# Fitting a minibinder to an EthD domain

The target is an EthD domain-containing protein from the yeast family Lipomycetaceae, and the sequence used here may be one domain of it. The site spans helices and a neighboring strand, where aromatic and aliphatic side chains are interspersed with charged ones.

Target sequence: MSTQGLVRVVVMARRKAGLSLEEFQHYLKNNHGPLVAPWLKRYGVVGYVQHHKRQAFSRDGSAPEARGLGDFDSLADFYVPSYEAFQKAFEDPEYFEKVKPDEEKILDMDSVMIVVGVNEPII

The starting design is a minibinder of 66 residues: MSELEREVREILREAPPEDRRKFARAYRIIRRARAAGRLEEARVQVFQIARSLPERESLVLFRLLR

Co-folded model of the target and the binder:
């Protein structure tokens, strides 16, 4: 996917208490993602990518719990022509009726962090 | 825009204390940014606050960003 000329919105969150990381990742991939993708597409989101942690290692090579990325359980990238386009999706009643309740089912909503920027490909 | 102003006043008077504090903070950010001609810079910050608020409060903040 070419990201040239696009705004990258990075959304990070911790999982809701009581979920294992495996349960959380499974739900994001198989339930949450498919639920929200059509809504995002209608608002001109051209890329939606979920980052699912596999392994993490400390500096000494041991396999501790992953750290970094703001110490969050999920990271999702949204590629949009403008941040305003992304914002408009959240004004749609569908967000409040279907998407937000699904977010609240699996995310610690108070942990959500957003970073807005652009990619600069070096290679 | 008396309807939007009415909704702002109702929220500031009637919302639960935590929601009222978040809403008031976002409202101040919007007003300061608009007065400085820098509203686009405030948009992300206000959006982040709005995501922690109920629907009515969120939508009013989005309309204030218009």
């Amino acid at each position: 996917m070419s990201t040239q000329g696009l705004v990258r919105v990075v959304v990070m969150a911790r999982r809701k208490a009581g979920l294992s990381l495996e349960e959380f990742q499974h739900y994001l991939k198989n339930n949450h993602g498919p639920l929200v993708a059509p809504w995002l597409k209608r608002y001109g989101v051209v890329g939606y990518v979920q980052h699912h942690k596999r392994q993490a290692f400390s500096r000494d090579g041991s396999a501790p719990e992953a750290r970094g990325l703001g110490d969050f359980d999920s990271l999702a990238d949204f590629y949009v022509p403008s941040y305003e386009a992304f914002q408009k999706a959240f004004e749609d009643p569908e967000y409040f009726e279907k998407v937000k309740p699904d977010e609240e089912k699996i995310l610690d909503m108070d942990s959500v962090m957003i970073v807005v920027g652009v990619n600069e490909p070096i290679i | 825009m008396s309807e939007l102003e009415r909704e702002v006043r109702e929220i500031l008077r009637e919302a639960p204390p935590e929601d009222r504090r978040k809403f008031a903070r976002a409202y101040r950010i919007i007003r300061r940014a608009r007065a400085a001609g820098r509203l686009e810079e405030a948009r992300v910050q206000v959006f982040q606050i709005a995501r922690s608020l109920p629907e009515r409060e969120s939508l009013v903040l989005f309309r204030l960003l218009r």

Every structure and every effect on binding described here is predicted by computation, and none has been measured.

At the start, binder helix 3 lays V44 against target Y83 and V116, and F47 against target Y83, F86, Q87, F90 and I114. Helix 4 covers target Q87, E91 and F96. Each trial makes substitutions in the parent sequence, meaning the best design so far, and is compared with it. Substitutions always refer to the binder.

## Helix 3 and the aromatic patch

Trial 1, R43D+F47Y+E55A, is predicted to diminish binding. In the parent, binder R43 rests on target Y83 and Q87, binder F47 sits among the aromatic rings, and binder E55 lies against target F96. The variant cannot be placed reliably on the target, so its new contacts are unknown. Burying a tyrosine hydroxyl may be costly, but the shorter side chains at 43 and 55 could also matter.

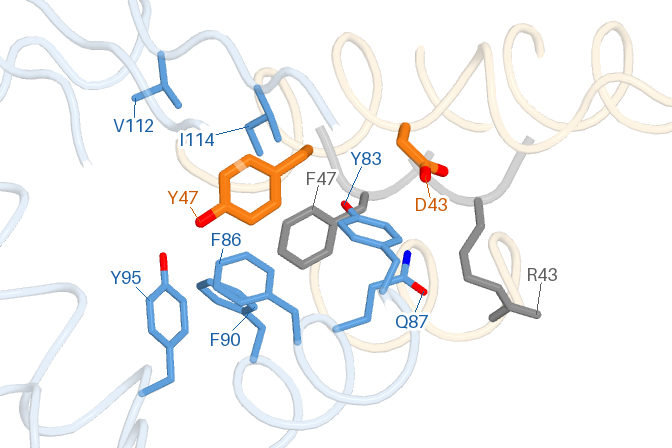
F47Y and R43D near target Y83, F86, Q87 and F90, with old side chains in gray, new ones in orange and target residues in blue. In every panel, a dashed line is a polar contact in that particular model; the text goes by what most predictions agree on, which may be fewer bonds.

Trial 2, F47Y+L59Y+L65Q, scores below the parent sequence. On helix 4, L59 originally meets target E91 and F96, while L65 only grazes target Q87. Again no trustworthy arrangement emerges. The shared F47Y is a natural suspect, although neither trial isolates it.

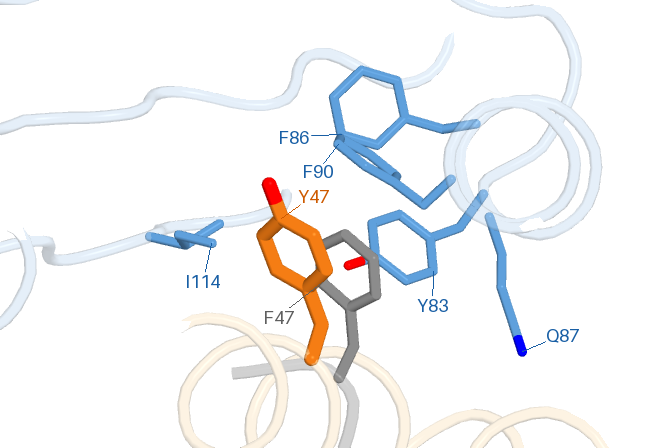
F47Y among target Y83, F86, Q87, F90 and I114.

Trial 3, F47M+R51M+S52A, is predicted to boost binding. Binder M47 retains target Y83, F90 and I114. Position 51 gives up its contact with target F90 and its salt bridge to E103, instead reaching target M109 and V112 and hydrogen bonding through its backbone to K100. Binder A52 brushes target M109 and D110, where serine had no lasting contact. Meanwhile, binder Q48 shifts its hydrogen bond from the backbone of target V112 to that of I114.

Flexible, nonpolar methionines plausibly adapt well to this hydrophobic surface, but the credit belongs to the set. All three substitutions enter the parent sequence.

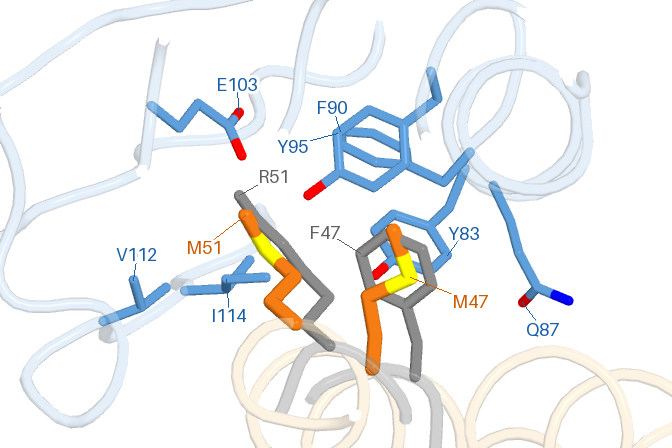
R51M and F47M with target Y83, F90, E103, V112 and I114.

## The edge beside target Y83

Trial 4, R43H+L53E+L59Y, is computed to be unfavorable. Binder H43 preserves arginine's contacts with target Y83 and Q87, and E53, in the loop, preserves the backbone hydrogen bond to target K100. More changes on helix 4: Y59 keeps target F96 but loses E91, and binder F62 moves from target Q87 and E91 to F96. The larger residue at 59 may be displacing its neighbor.

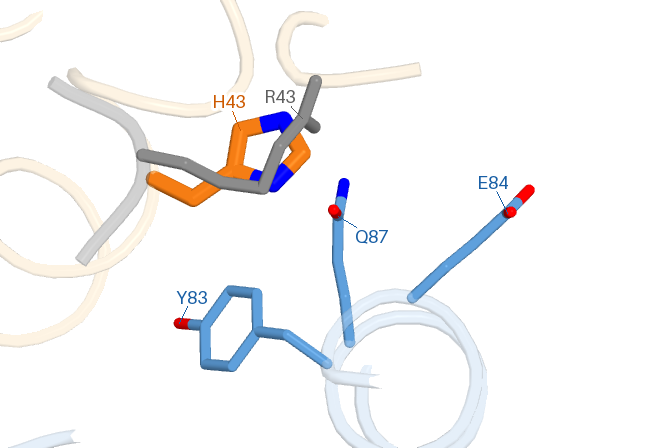
R43H beside target Y83, E84 and Q87.

In trial 5, R43E alone is predicted to boost binding greatly. Glutamate stays against target Y83 but loses arginine's packing and hydrogen bond with Q87. Farther along the helix, binder M51 gains target F90 and A52 settles onto target M109, while M47 loses target Y83.

Charge offers a likely explanation. Target E84 is nearby, however, so simple local attraction cannot be the answer. Glutamate might instead relieve repulsion within the arginine-rich binder and help seat the helix, though the contacts do not establish this. R43E is carried forward.

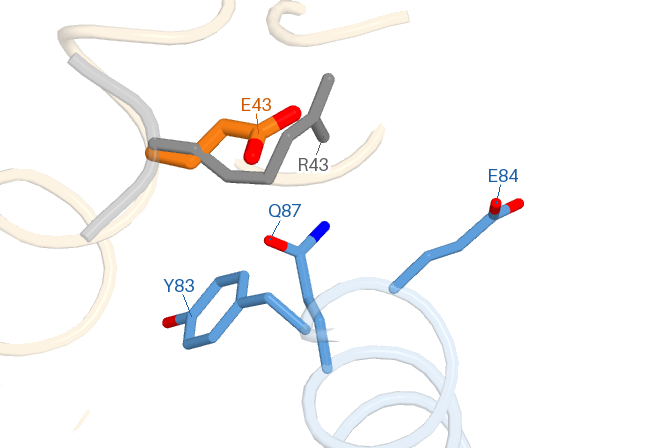
R43E beside target Y83, E84 and Q87.

## The hydrophobic center and the target strand

With M47L+M51K+E55D, trial 6 is predicted to bind much more weakly. Binder L47 keeps target F90 and I114 but loses the Q87 contact that methionine makes in the current parent. Binder K51 retains the nonpolar contacts, loses the backbone bond to target K100, and adds a hydrogen bond to Y95 and a salt bridge to E103. Binder D55 stays on target F96 and pairs with K100.

New polar contacts need not be a net gain, because charged groups must shed water to form them. That cost, or a poorer fit of branched leucine, may outweigh the benefit here.

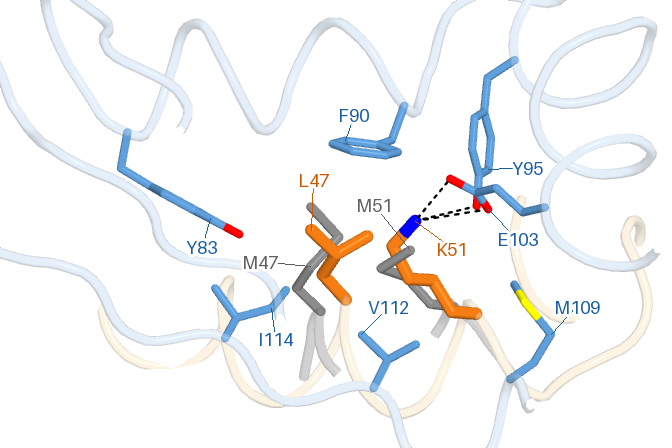
M51K and M47L with target F90, Y95, E103, M109, V112 and I114.

Trial 7, E43Y+V44F+Q48I, scores far below the parent sequence. Binder Y43 extends beyond target Y83 to F86 and Q87, and F44 gains target V9 and F86 while losing I114. Binder I48 lies along the strand but cannot make glutamine's hydrogen bond. Both binder methionines lose contacts, suggesting that the new side chains disturb the seating of helix 3.

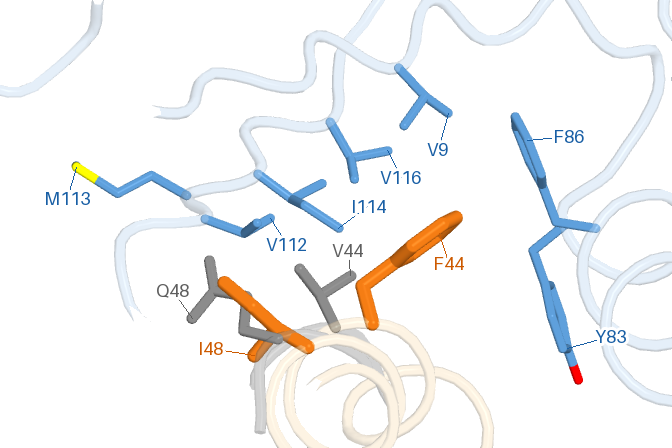
V44F and Q48I with target V9, Y83, F86, M113, I114 and V116.

Trial 8 tests Q48I by itself, and it is computed to be strongly unfavorable. Isoleucine still touches target I114, but the hydrogen bond to that residue's backbone disappears, as does the contact with M113. Binder M47 also loses target I114. An exposed strand offers polar backbone groups even when its side chains are greasy, and glutamine probably anchors the helix by pairing with them.

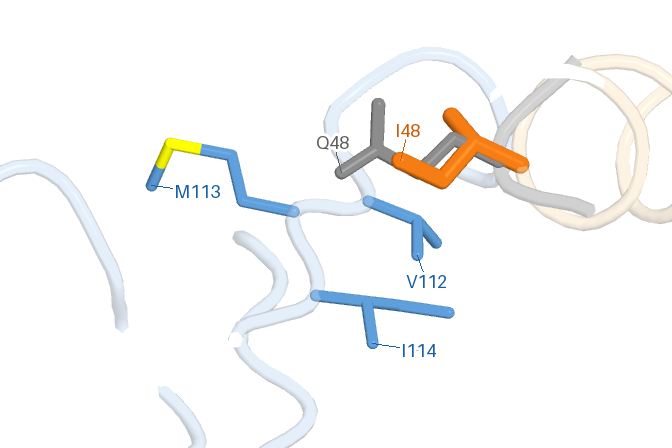
Q48I alongside target V112, M113 and I114.

Trial 9, V44P+M47F+M51Y, is predicted to diminish binding sharply. The parent residues together cover the target from Y83 and V116 across to M109, whereas the variant has no dependable placement. Proline may disrupt helix 3, and rigid rings may fit less readily than methionines, but these effects cannot be separated.

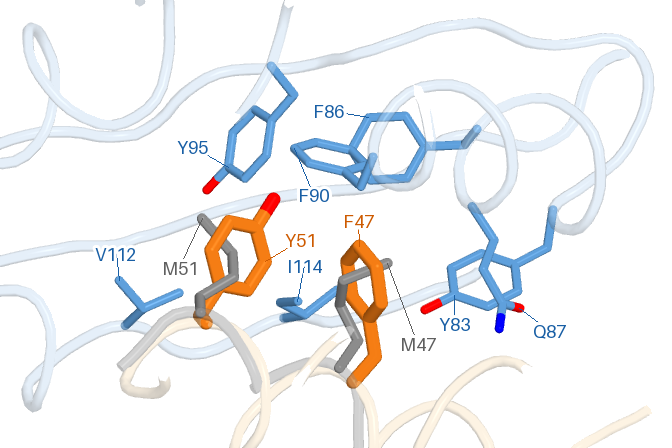
M51Y and M47F with target Y83, F86, F90, Y95, V112 and I114.

Trial 10, V44A+E55K+L59P, also scores far below the parent. It trims the valine that meets target Y83, I114 and V116, reverses a charge beside target F96, and puts proline into helix 4 where leucine met target E91 and F96. The modelled complex is too uncertain to read, though lost packing and a distorted helix are both plausible.

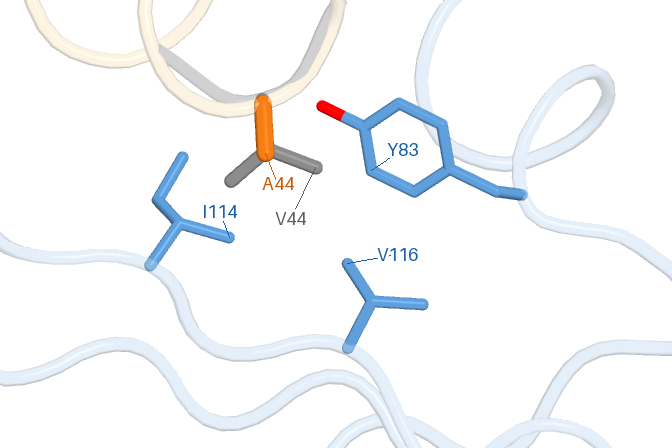
V44A facing target Y83, I114 and V116.

In trial 11, V44L+A50V+L65E is predicted to bind much more weakly. Binder L44 keeps target Y83 and V116 but loses I114. Positions 50 and 65 turn glancing contacts into hydrogen bonds, from the V50 backbone to target K100 and from E65 to target Q87. Elsewhere, binder A52 loses target M109, and binder E18 comes close to the similarly charged target D110. Valine's compact shape may suit position 44, although it has only been replaced in combination.

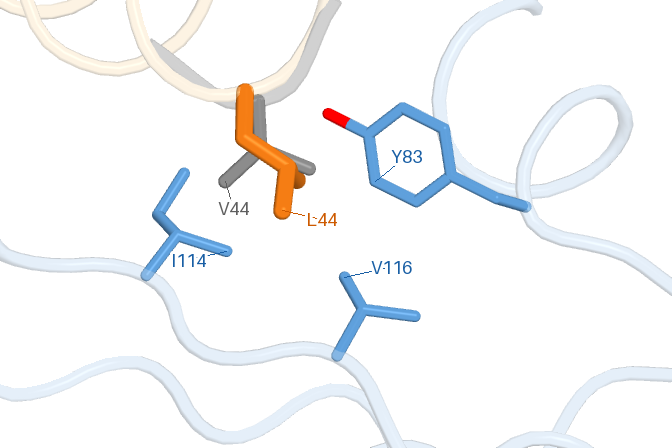
V44L facing target Y83, I114 and V116.

## Helix 4 and the surrounding positions

Trial 12, L59E, is computed to be unfavorable. Leucine lies against target E91 and F96, whereas glutamate finds no stable partner, and binder E18 again approaches target D110. The likely problem is that a nonpolar cover for an aromatic ring has become a negative charge beside an acidic residue.

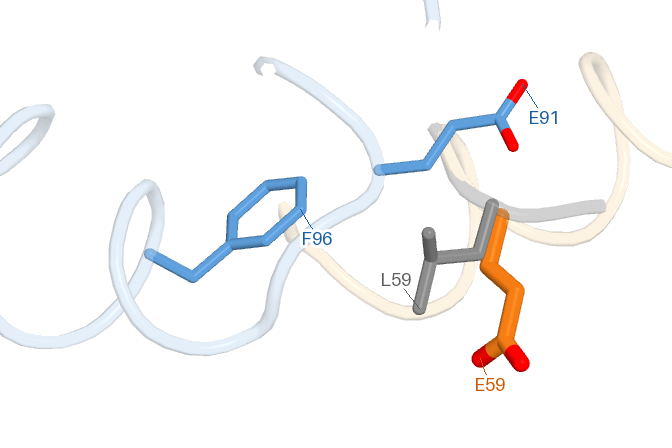
L59E near target E91 and F96.

Trial 13, Q48M+L53Y+R66L, is predicted to diminish binding substantially. Binder M48 touches target I114 but loses M113 and the hydrogen bond to the strand, echoing Q48I. Binder Y53 maintains the backbone bond to target K100. At the binder's C-terminus, L66 exchanges a salt bridge with target E91 for contact with Q87. Either lost polar interaction could contribute, as could binder L59 leaving target F96.

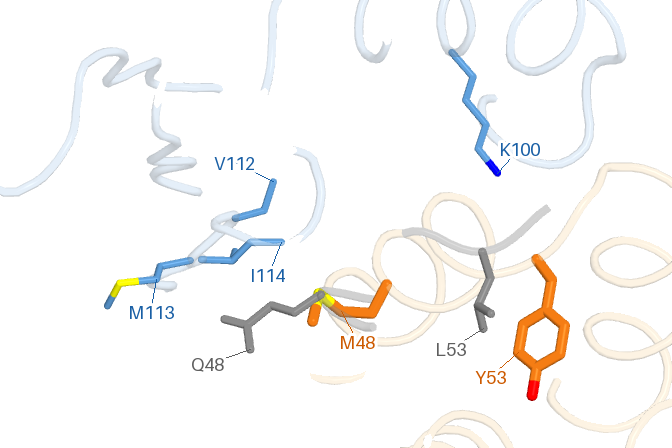
Q48M and L53Y with target K100, V112, M113 and I114.

Trial 14, A24L, scores about level with the parent sequence. This position on helix 2 makes no persistent target contact with either side chain, which probably explains the indifference. The parent keeps alanine.

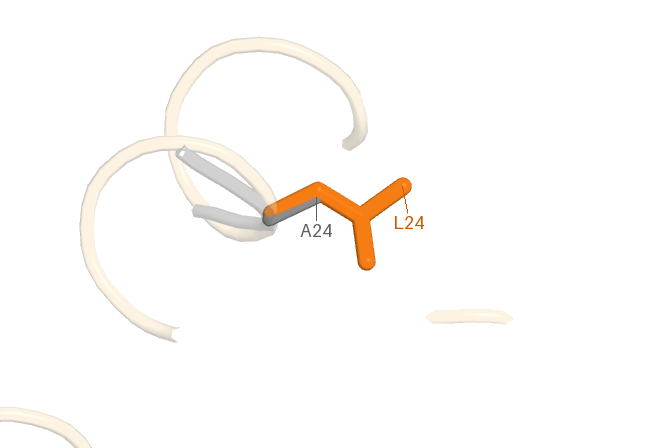
A24L, with no target residue close enough to be drawn.

With F62T, trial 15 is predicted to bind more weakly. The phenylalanine on helix 4 spans target Q87, F90 and E91, while threonine reaches only E91. A small polar side chain apparently cannot replace the ring's broad cover of the target helix.

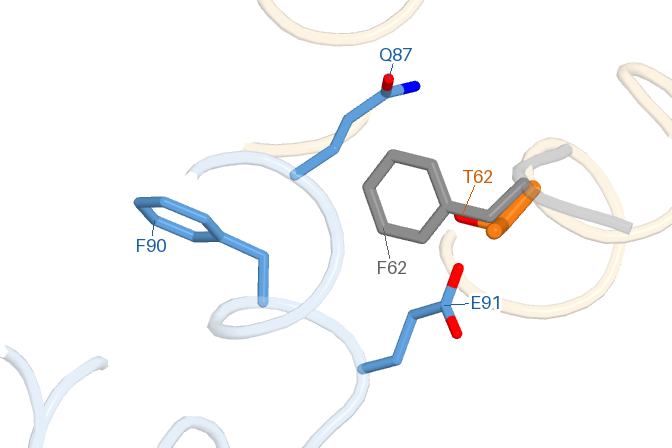
F62T against target Q87, F90 and E91.

Trial 16, E43F, is computed to be highly unfavorable. The ring keeps target Y83 and adds Q87, but binder M47 loses target Q87 and I114, A52 loses target M109, and E18 nears target D110. As with the tyrosine in trial 7, extra contact at this edge accompanies poorer packing in the center, perhaps because the helix shifts.

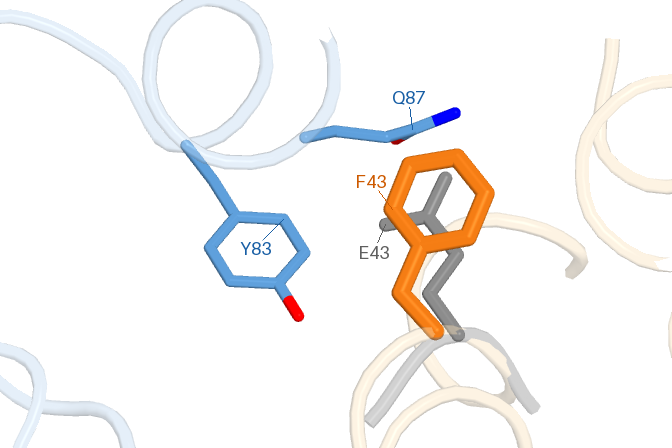
E43F beside target Y83 and Q87.

## The interface as a whole

The best design comes from trial 5. It carries R43E+F47M+R51M+S52A and is predicted to bind far more tightly than the start, with a confidently modelled interface.

Final sequence: MSELEREVREILREAPPEDRRKFARAYRIIRRARAAGRLEEAEVQVMQIAMALPERESLVLFRLLR

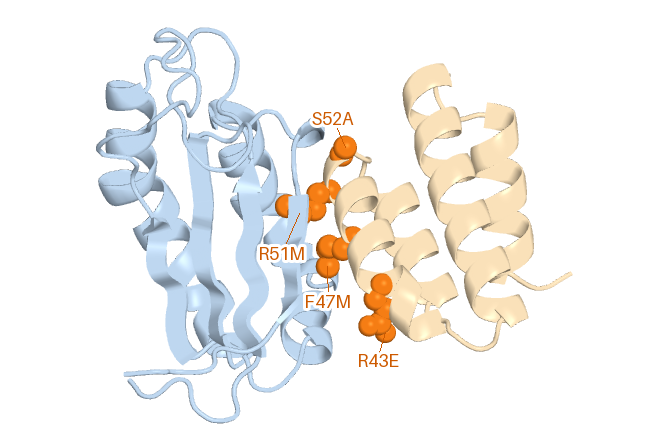
The final complex, with the target in pale blue, the binder in pale orange and side chains that differ from the start as orange spheres.

The predictions favor a nonpolar face on binder helix 3: compact V44 against target Y83, I114 and V116, flexible M47 and M51 around target F90 and the strand, and small A52 beside target M109. These preferences come from combined substitutions. Single substitutions give firmer support to glutamate at 43, ahead of arginine or phenylalanine, and to glutamine at 48, which hydrogen bonds to the backbone of target I114.

On helix 4, they favor hydrophobic L59 against target F96 and aromatic F62 across target Q87, F90 and E91. Modelled salt bridges from binder K22 to target D110 and from binder R66 to target E91 complete the rim, though neither is tested alone. The predictions argue against removing the hydrogen bond at 48, placing an acid at 59 or shrinking 62 to threonine, and more tentatively against tyrosine at 47 or proline in either contact helix. An added contact is worth little if it comes at the expense of the central packing.